Student: Here is the target, UPF0102 protein A2298_04465 from unclassified Gammaproteobacteria: MQTIGSQAESKALAFLKTQGLKLLERNFRCKLGEIDLIMQDKDFTVFVEVKYRKIINFGEPVETVTKSKQRKIIKAATFYLQQKDLFDKVPCRFDVVGILDDGQINWIKDAFIMG

And here is the starting design, a 94-residue minibinder: MSLEGFSPAELAREIAKRLSSSEDGLEEATEIIKEIFKKFSEVLKKVNAENVIELIREFRNDPDFLTLYLYMVLQRLAKDPEVYKEVIKEVEKL

A model of the two together, with the target as the first chain:
């Protein structure tokens, strides 16, 4: 049995695979935080936060990640890269994938540095 | 000190180090970031300058965090060698 969050992660993963990304790891957890999906996009290591949202507000950014959550994700990514001996060695980015309750998918690349 | 030839990762680490070693480093970094964004506003319009400044202010004493965050920003700037060359010149002021 899958939770709503697990269903959203599975949908996001399937979508990202159709976009050419390959799964490296799912549900990475460490003391400093957790990362929903870690993907490969060409030479980039991509850390993905998946958010499930109801469609309530047209035109609003759906995939806001709080600064507190961003900090935890970045710390977990640092640990992941260090553990794999990849820190400084691969380009990386942080993406957000919003899964709306009607099935729409909103993919924001480089979400933590975009304004 | 000359930072010519530094990779984005090396530059990110050097910036994080300088921010932790100087009481005036945050003010200097803020001005450098503003000047870079002013000079390269069209290249950088997708990057939120205020967010970068805010993170540096909040995490100046966490150099691993700053290094990874700055590395991500610098990777984007390094895609244009002329932009990156100017970024290095500005960072040398720090």

Where do they meet?

Tutor: Binder helix 3 faces the target's basic Lys67 and Arg71, while helix 4 covers a largely hydrophobic patch including Ile74, Thr78, Leu81 and Phe87. A binder loop pairs with the backbone of the target's tail at Ile113 and Gly115. These structures, like every gain, loss or neutral effect, are computed rather than measured.

Student: Binder Asn51, in helix 3, only grazes target Lys67 and Phe112. Does the p.Asn51Lys variant gain or lose affinity?

Tutor: It gains predicted affinity and becomes the working design. Lys51 lies against target Phe112 and hydrogen-bonds to the Ala111 backbone, probably because its longer chain reaches the tail more easily.

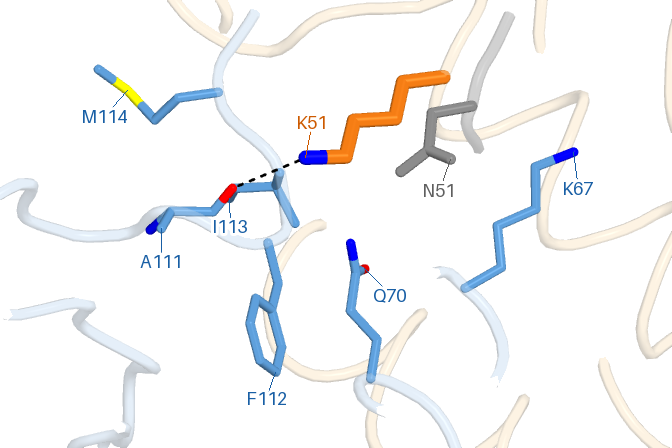
The p.Asn51Lys edit near target Ala111 and Phe112, with the old side chain gray, the new one orange and target residues blue. Only one of the repeated predictions is pictured each time, with dashes for its possible hydrogen bonds; the text goes by what most predictions agree on, which may be fewer bonds.

Student: Binder Asp64, in helix 4, scarcely meets target Thr78. Is p.Asp64Lys deleterious to binding?

Tutor: No, it is predicted to be advantageous, and it is kept. Lys64 rests against target Thr78 and Gln82. Its methylene groups likely offer a packing surface that aspartate lacks.

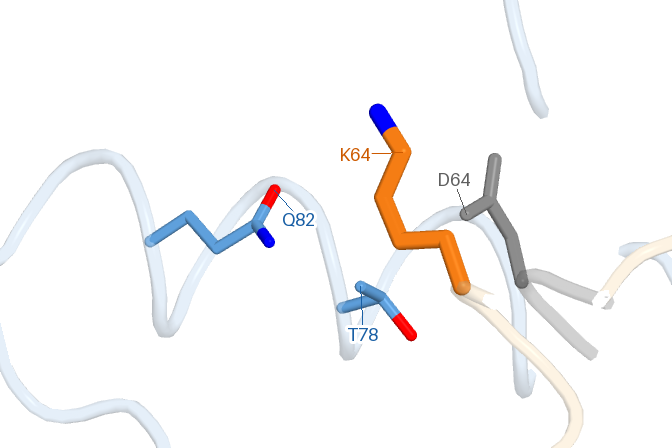
The p.Asp64Lys edit beside target Thr78 and Gln82.

Student: Next door, binder Phe65 contacts target Leu32, Lys75 and Thr78. Could p.Phe65Tyr boost binding?

Tutor: Yes, it is expected to, and it joins the working design. Tyr65 keeps an aromatic ring against target Lys75 and Thr78 but leaves Leu32. The added hydroxyl has no evident partner, so the contacts do not explain the gain.

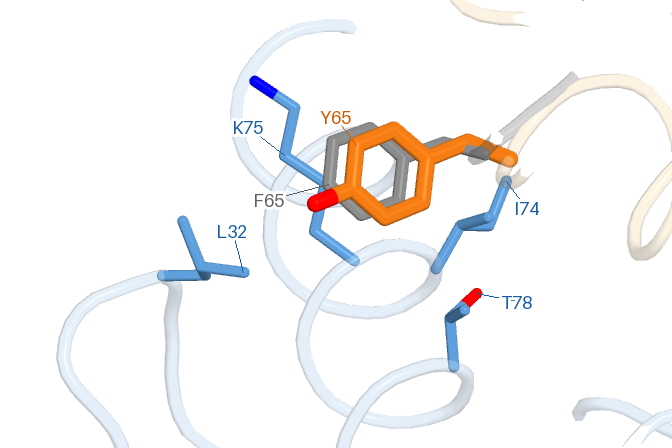
The p.Phe65Tyr edit among target Leu32, Lys75 and Thr78.

Student: Binder Lys64 sits against target Thr78 and Gln82. Explain briefly how the reversal, p.Lys64Asp, changes binding.

Tutor: It sharply erodes predicted binding, so lysine stays. Asp64 hydrogen-bonds to target Gln82, which apparently cannot make up for the lost packing.

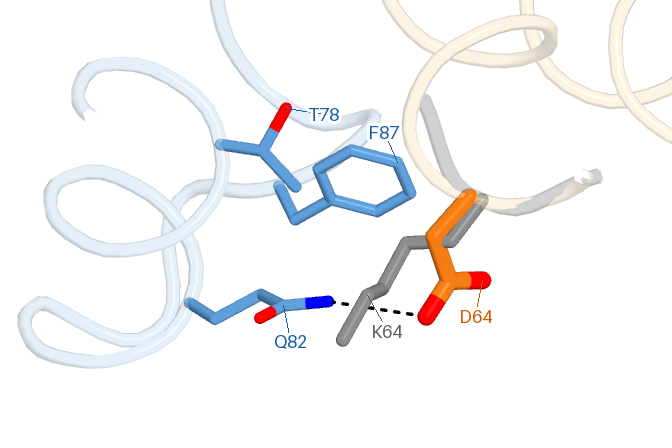
The p.Lys64Asp edit with target Thr78, Gln82 and Phe87.

Student: In binder helix 3, Ala49 has no stable contact and Leu55 touches target Gln70. Describe the binding consequence of p.Ala49Val/p.Leu55Met.

Tutor: Negligible, by prediction, and neither edit is kept. Val49 still finds no partner and Met55 meets the same Gln70, so the pair seems to offer nothing new.

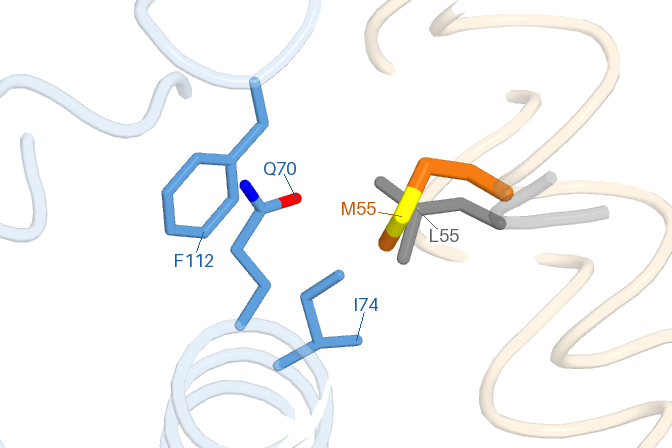
The p.Leu55Met edit near target Gln70, Ile74 and Phe112.

Student: Binder Phe59, in helix 3, lies against target Arg71, Ile74 and Lys75, and binder Tyr65 against Lys75 and Thr78. Does p.Phe59His/p.Tyr65Glu gain or lose affinity?

Tutor: It loses much predicted affinity and is dropped. The variant cannot be placed reliably on the target, so its contacts are unknown. Replacing two large rings with more polar groups plausibly strips away hydrophobic packing, but neither edit can be blamed alone.

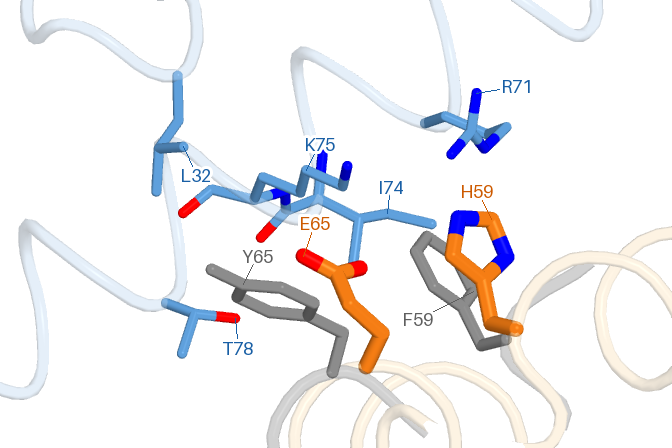
The p.Phe59His/p.Tyr65Glu variant laid onto the earlier design's pose, with target Arg71, Ile74, Lys75 and Thr78.

Student: Binder Asp62, in the loop between helices 3 and 4, now has no lasting target contact. Is p.Asp62Glu deleterious?

Tutor: No, it is modelled as advantageous and is carried forward. Glu62 forms salt bridges with target Arg71 and Lys75. The charge is unchanged, so the extra methylene likely supplies the necessary reach.

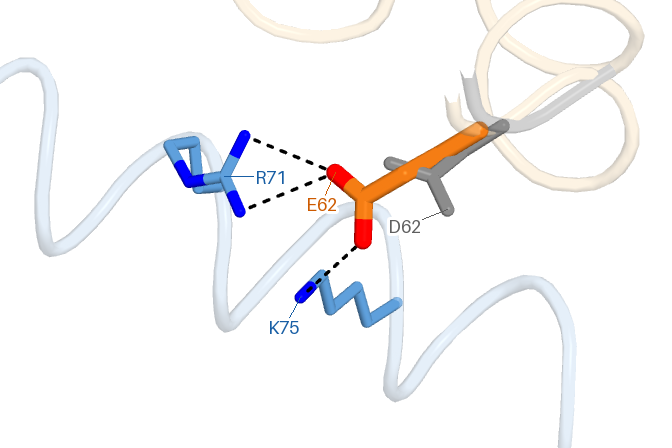
The p.Asp62Glu edit beside target Arg71 and Lys75.

Student: Binder loop residue Asn48 pairs backbone to backbone with target Ile113 and touches Gly115. Could p.Asn48Met boost binding?

Tutor: No, predicted binding falls steeply, and asparagine stays. Met48 leans on target Ile113, but the backbone hydrogen bond disappears. Asparagine may favor the loop shape that this pairing needs.

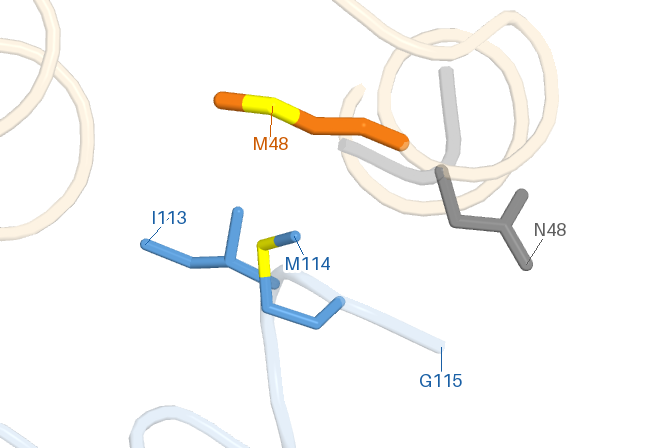
The p.Asn48Met edit alongside target Ile113, Met114 and Gly115.

Student: Binder Glu58, in helix 3, forms salt bridges with target Lys67 and Arg71. How does p.Glu58Arg change binding?

Tutor: It severely erodes computed binding and is discarded. Arg58 touches target Lys67, but both bridges are gone, and its positive charge is probably repelled by this basic patch.

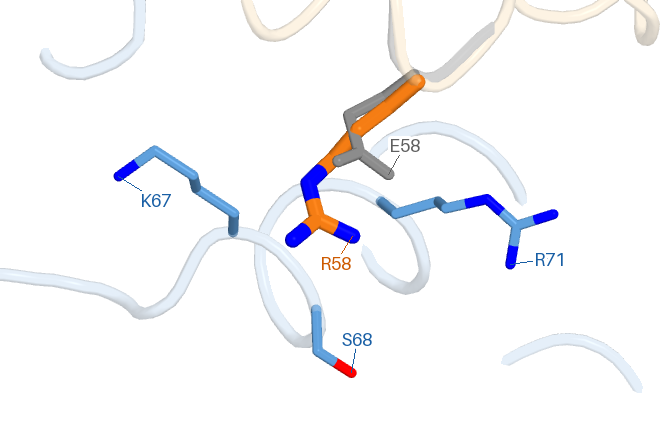
The p.Glu58Arg edit near target Lys67 and Arg71.

Student: In binder helix 4, Tyr69 and Tyr71 contact target Phe112 and Val90 respectively, hydrogen-bonding to their backbones. Tyr71 also meets target Asp88. Sum up p.Tyr69His/p.Tyr71Leu.

Tutor: Decline, predicted to be large, so both tyrosines stay. His69 just brushes target Ile113, and Leu71 retains only Asp88. The shorter side chains presumably cannot reach those backbone partners, though their separate costs are unknown.

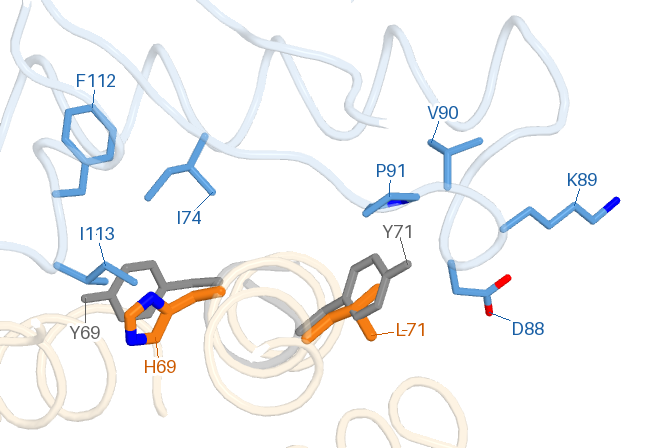
The p.Tyr69His/p.Tyr71Leu edits with target Asp88, Val90, Phe112 and Ile113.

Student: Binder Val52, in helix 3, lightly touches target Ile113. Tell me whether p.Val52Asp gains or loses affinity.

Tutor: It loses heavily in the predictions and is set aside. Asp52 hardly reaches target Phe112, while binder Lys46 and Asn48 lose their backbone pairing with the tail. A charge beside these hydrophobic residues may unsettle the neighboring loop.

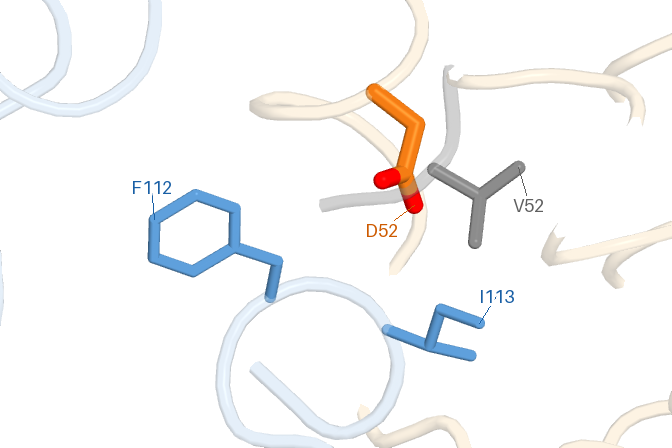
The p.Val52Asp edit near target Phe112 and Ile113.

Student: With Glu62 now in the binder, Lys64 still rests on target Thr78. Is p.Lys64Asp deleterious in this setting?

Tutor: Yes, it is predicted to be deleterious, and lysine remains. Asp64 again trades packing for a hydrogen bond to target Gln82, supporting the idea that the longer chain suits this spot, although charge could also matter.

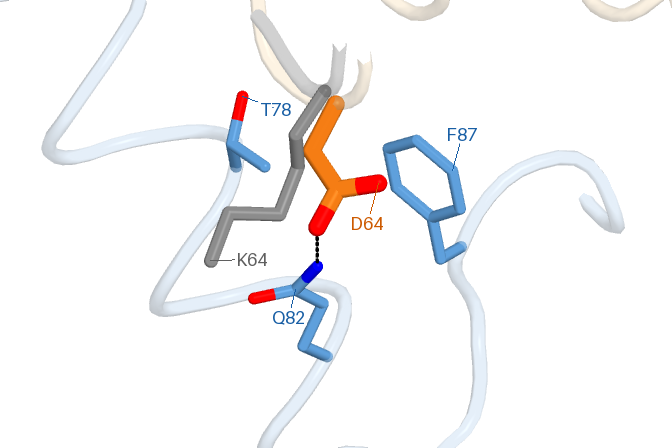
The p.Lys64Asp edit beside target Thr78, Gln82 and Phe87.

Student: Binder Ala9, in helix 1, contacts target Asp88, while binder Leu55 now skims Gln70, Ile74 and Phe112. Could p.Ala9Arg/p.Leu55Thr boost binding?

Tutor: No, predicted binding stays about level, and the working design stands. Arg9 hydrogen-bonds to the target's Asp88 backbone, and Thr55 to Gln70. These bonds may merely replace bonds to water, or be offset by packing lost at binder Glu58 and Tyr71.

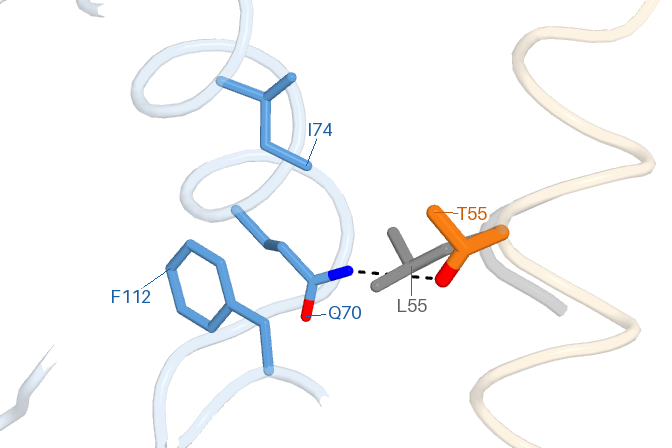
The p.Leu55Thr edit among target Gln70, Ile74 and Phe112.

Student: Starting from those same light contacts of binder Leu55, how does p.Leu55Met alone change binding?

Tutor: It leaves modelled binding much as it is and is not adopted. Met55 only grazes target Gln70 and Ile74, suggesting that this position contributes little.

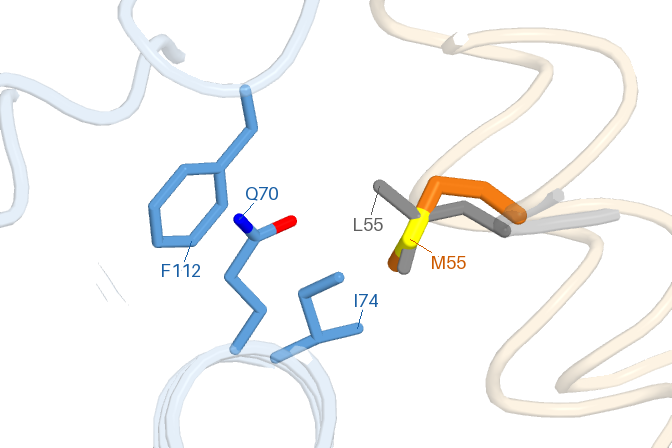
The p.Leu55Met edit with target Gln70, Ile74 and Phe112.

Student: In binder helix 4, Thr67 touches target Phe87, and Gln75 touches target Pro91. What verdict describes the effect of p.Thr67Gln/p.Gln75Thr?

Tutor: Improvement, as predicted binding goes, and both edits are kept. Gln67 stays on target Phe87, while Thr75 switches to Phe44. The pair may fit these aromatic rings better, but the credit cannot be divided.

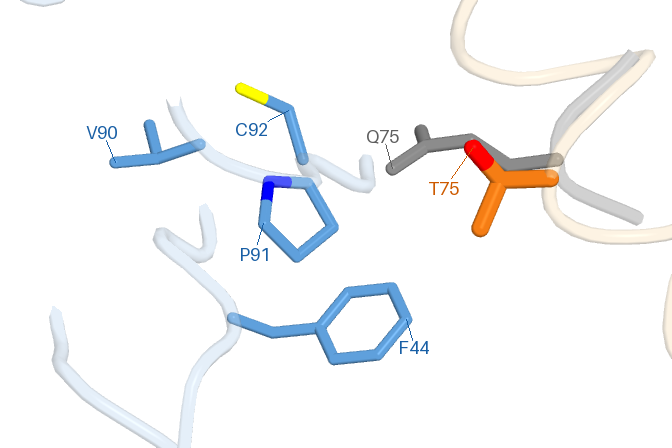
The p.Gln75Thr edit near target Phe44 and Pro91.

Student: Binder Arg13, in helix 1, makes a salt bridge with target Asp88. Does p.Arg13Met gain or lose affinity?

Tutor: Neither; predicted affinity is essentially unchanged, and arginine stays. Met13 has no persistent contact, but binder Gln67 picks up a hydrogen bond to target Asp88, which may compensate.

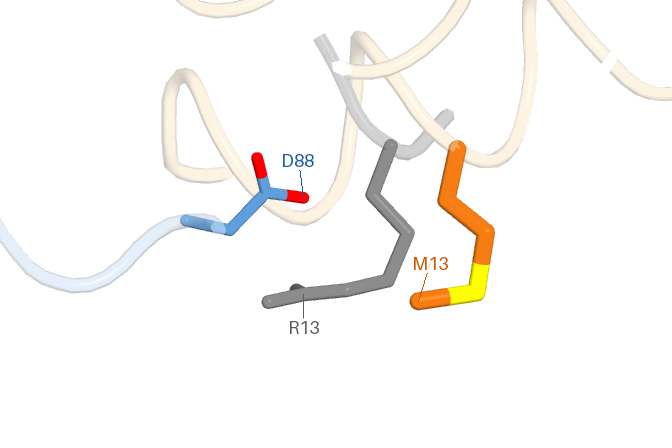
The p.Arg13Met edit beside target Asp88.

Student: Binder loop residue Lys46 shares a backbone hydrogen bond with target Gly115. Is p.Lys46Glu deleterious?

Tutor: No, it is computed to be roughly neutral, and is not taken up. Glu46 makes the same bond, so charge reversal is probably tolerated because the contact runs through the main chain.

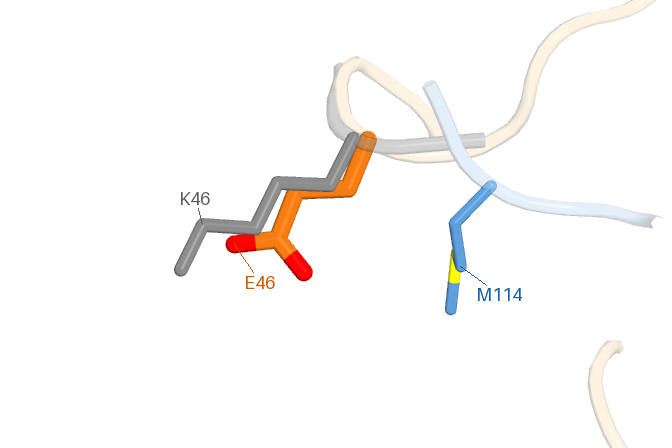
The p.Lys46Glu edit near target Met114.

Student: Which design comes out best overall?

Tutor: The one carrying p.Asn51Lys/p.Asp62Glu/p.Asp64Lys/p.Phe65Tyr/p.Thr67Gln/p.Gln75Thr, predicted to bind far better than the start, with a confidently modelled interface: MSLEGFSPAELAREIAKRLSSSEDGLEEATEIIKEIFKKFSEVLKKVNAEKVIELIREFRNEPKYLQLYLYMVLTRLAKDPEVYKEVIKEVEKL

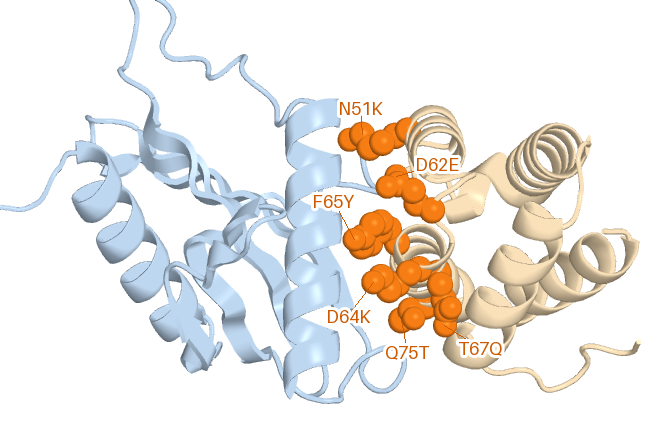
The whole final complex, with the target pale blue, the binder pale orange and side chains that differ from the start as orange spheres.

Student: So what does this target want from a binder?

Tutor: The predictions favor glutamates at binder positions 58 and 62, facing the target's basic helix, and long lysines at 51 and 64, lying against target Phe112 and Thr78. They favor keeping aromatic rings at binder 59 and 65, and tyrosines at 69 and 71 that reach the target backbone. That evidence comes from paired edits, as does the support for Gln67 with Thr75. Binder Leu68 and Met72 cover hydrophobic surface, but no variant tests them.

The predictions also favor preserving the loop's pairing with the target's tail by keeping binder Asn48 and a nonpolar Val52, whereas positions 9, 13, 46, 49 and 55 tolerate the edits tried. They argue against a positive charge at 58, aspartate at 52 or 64, methionine at 48, and trading either aromatic pair for smaller side chains.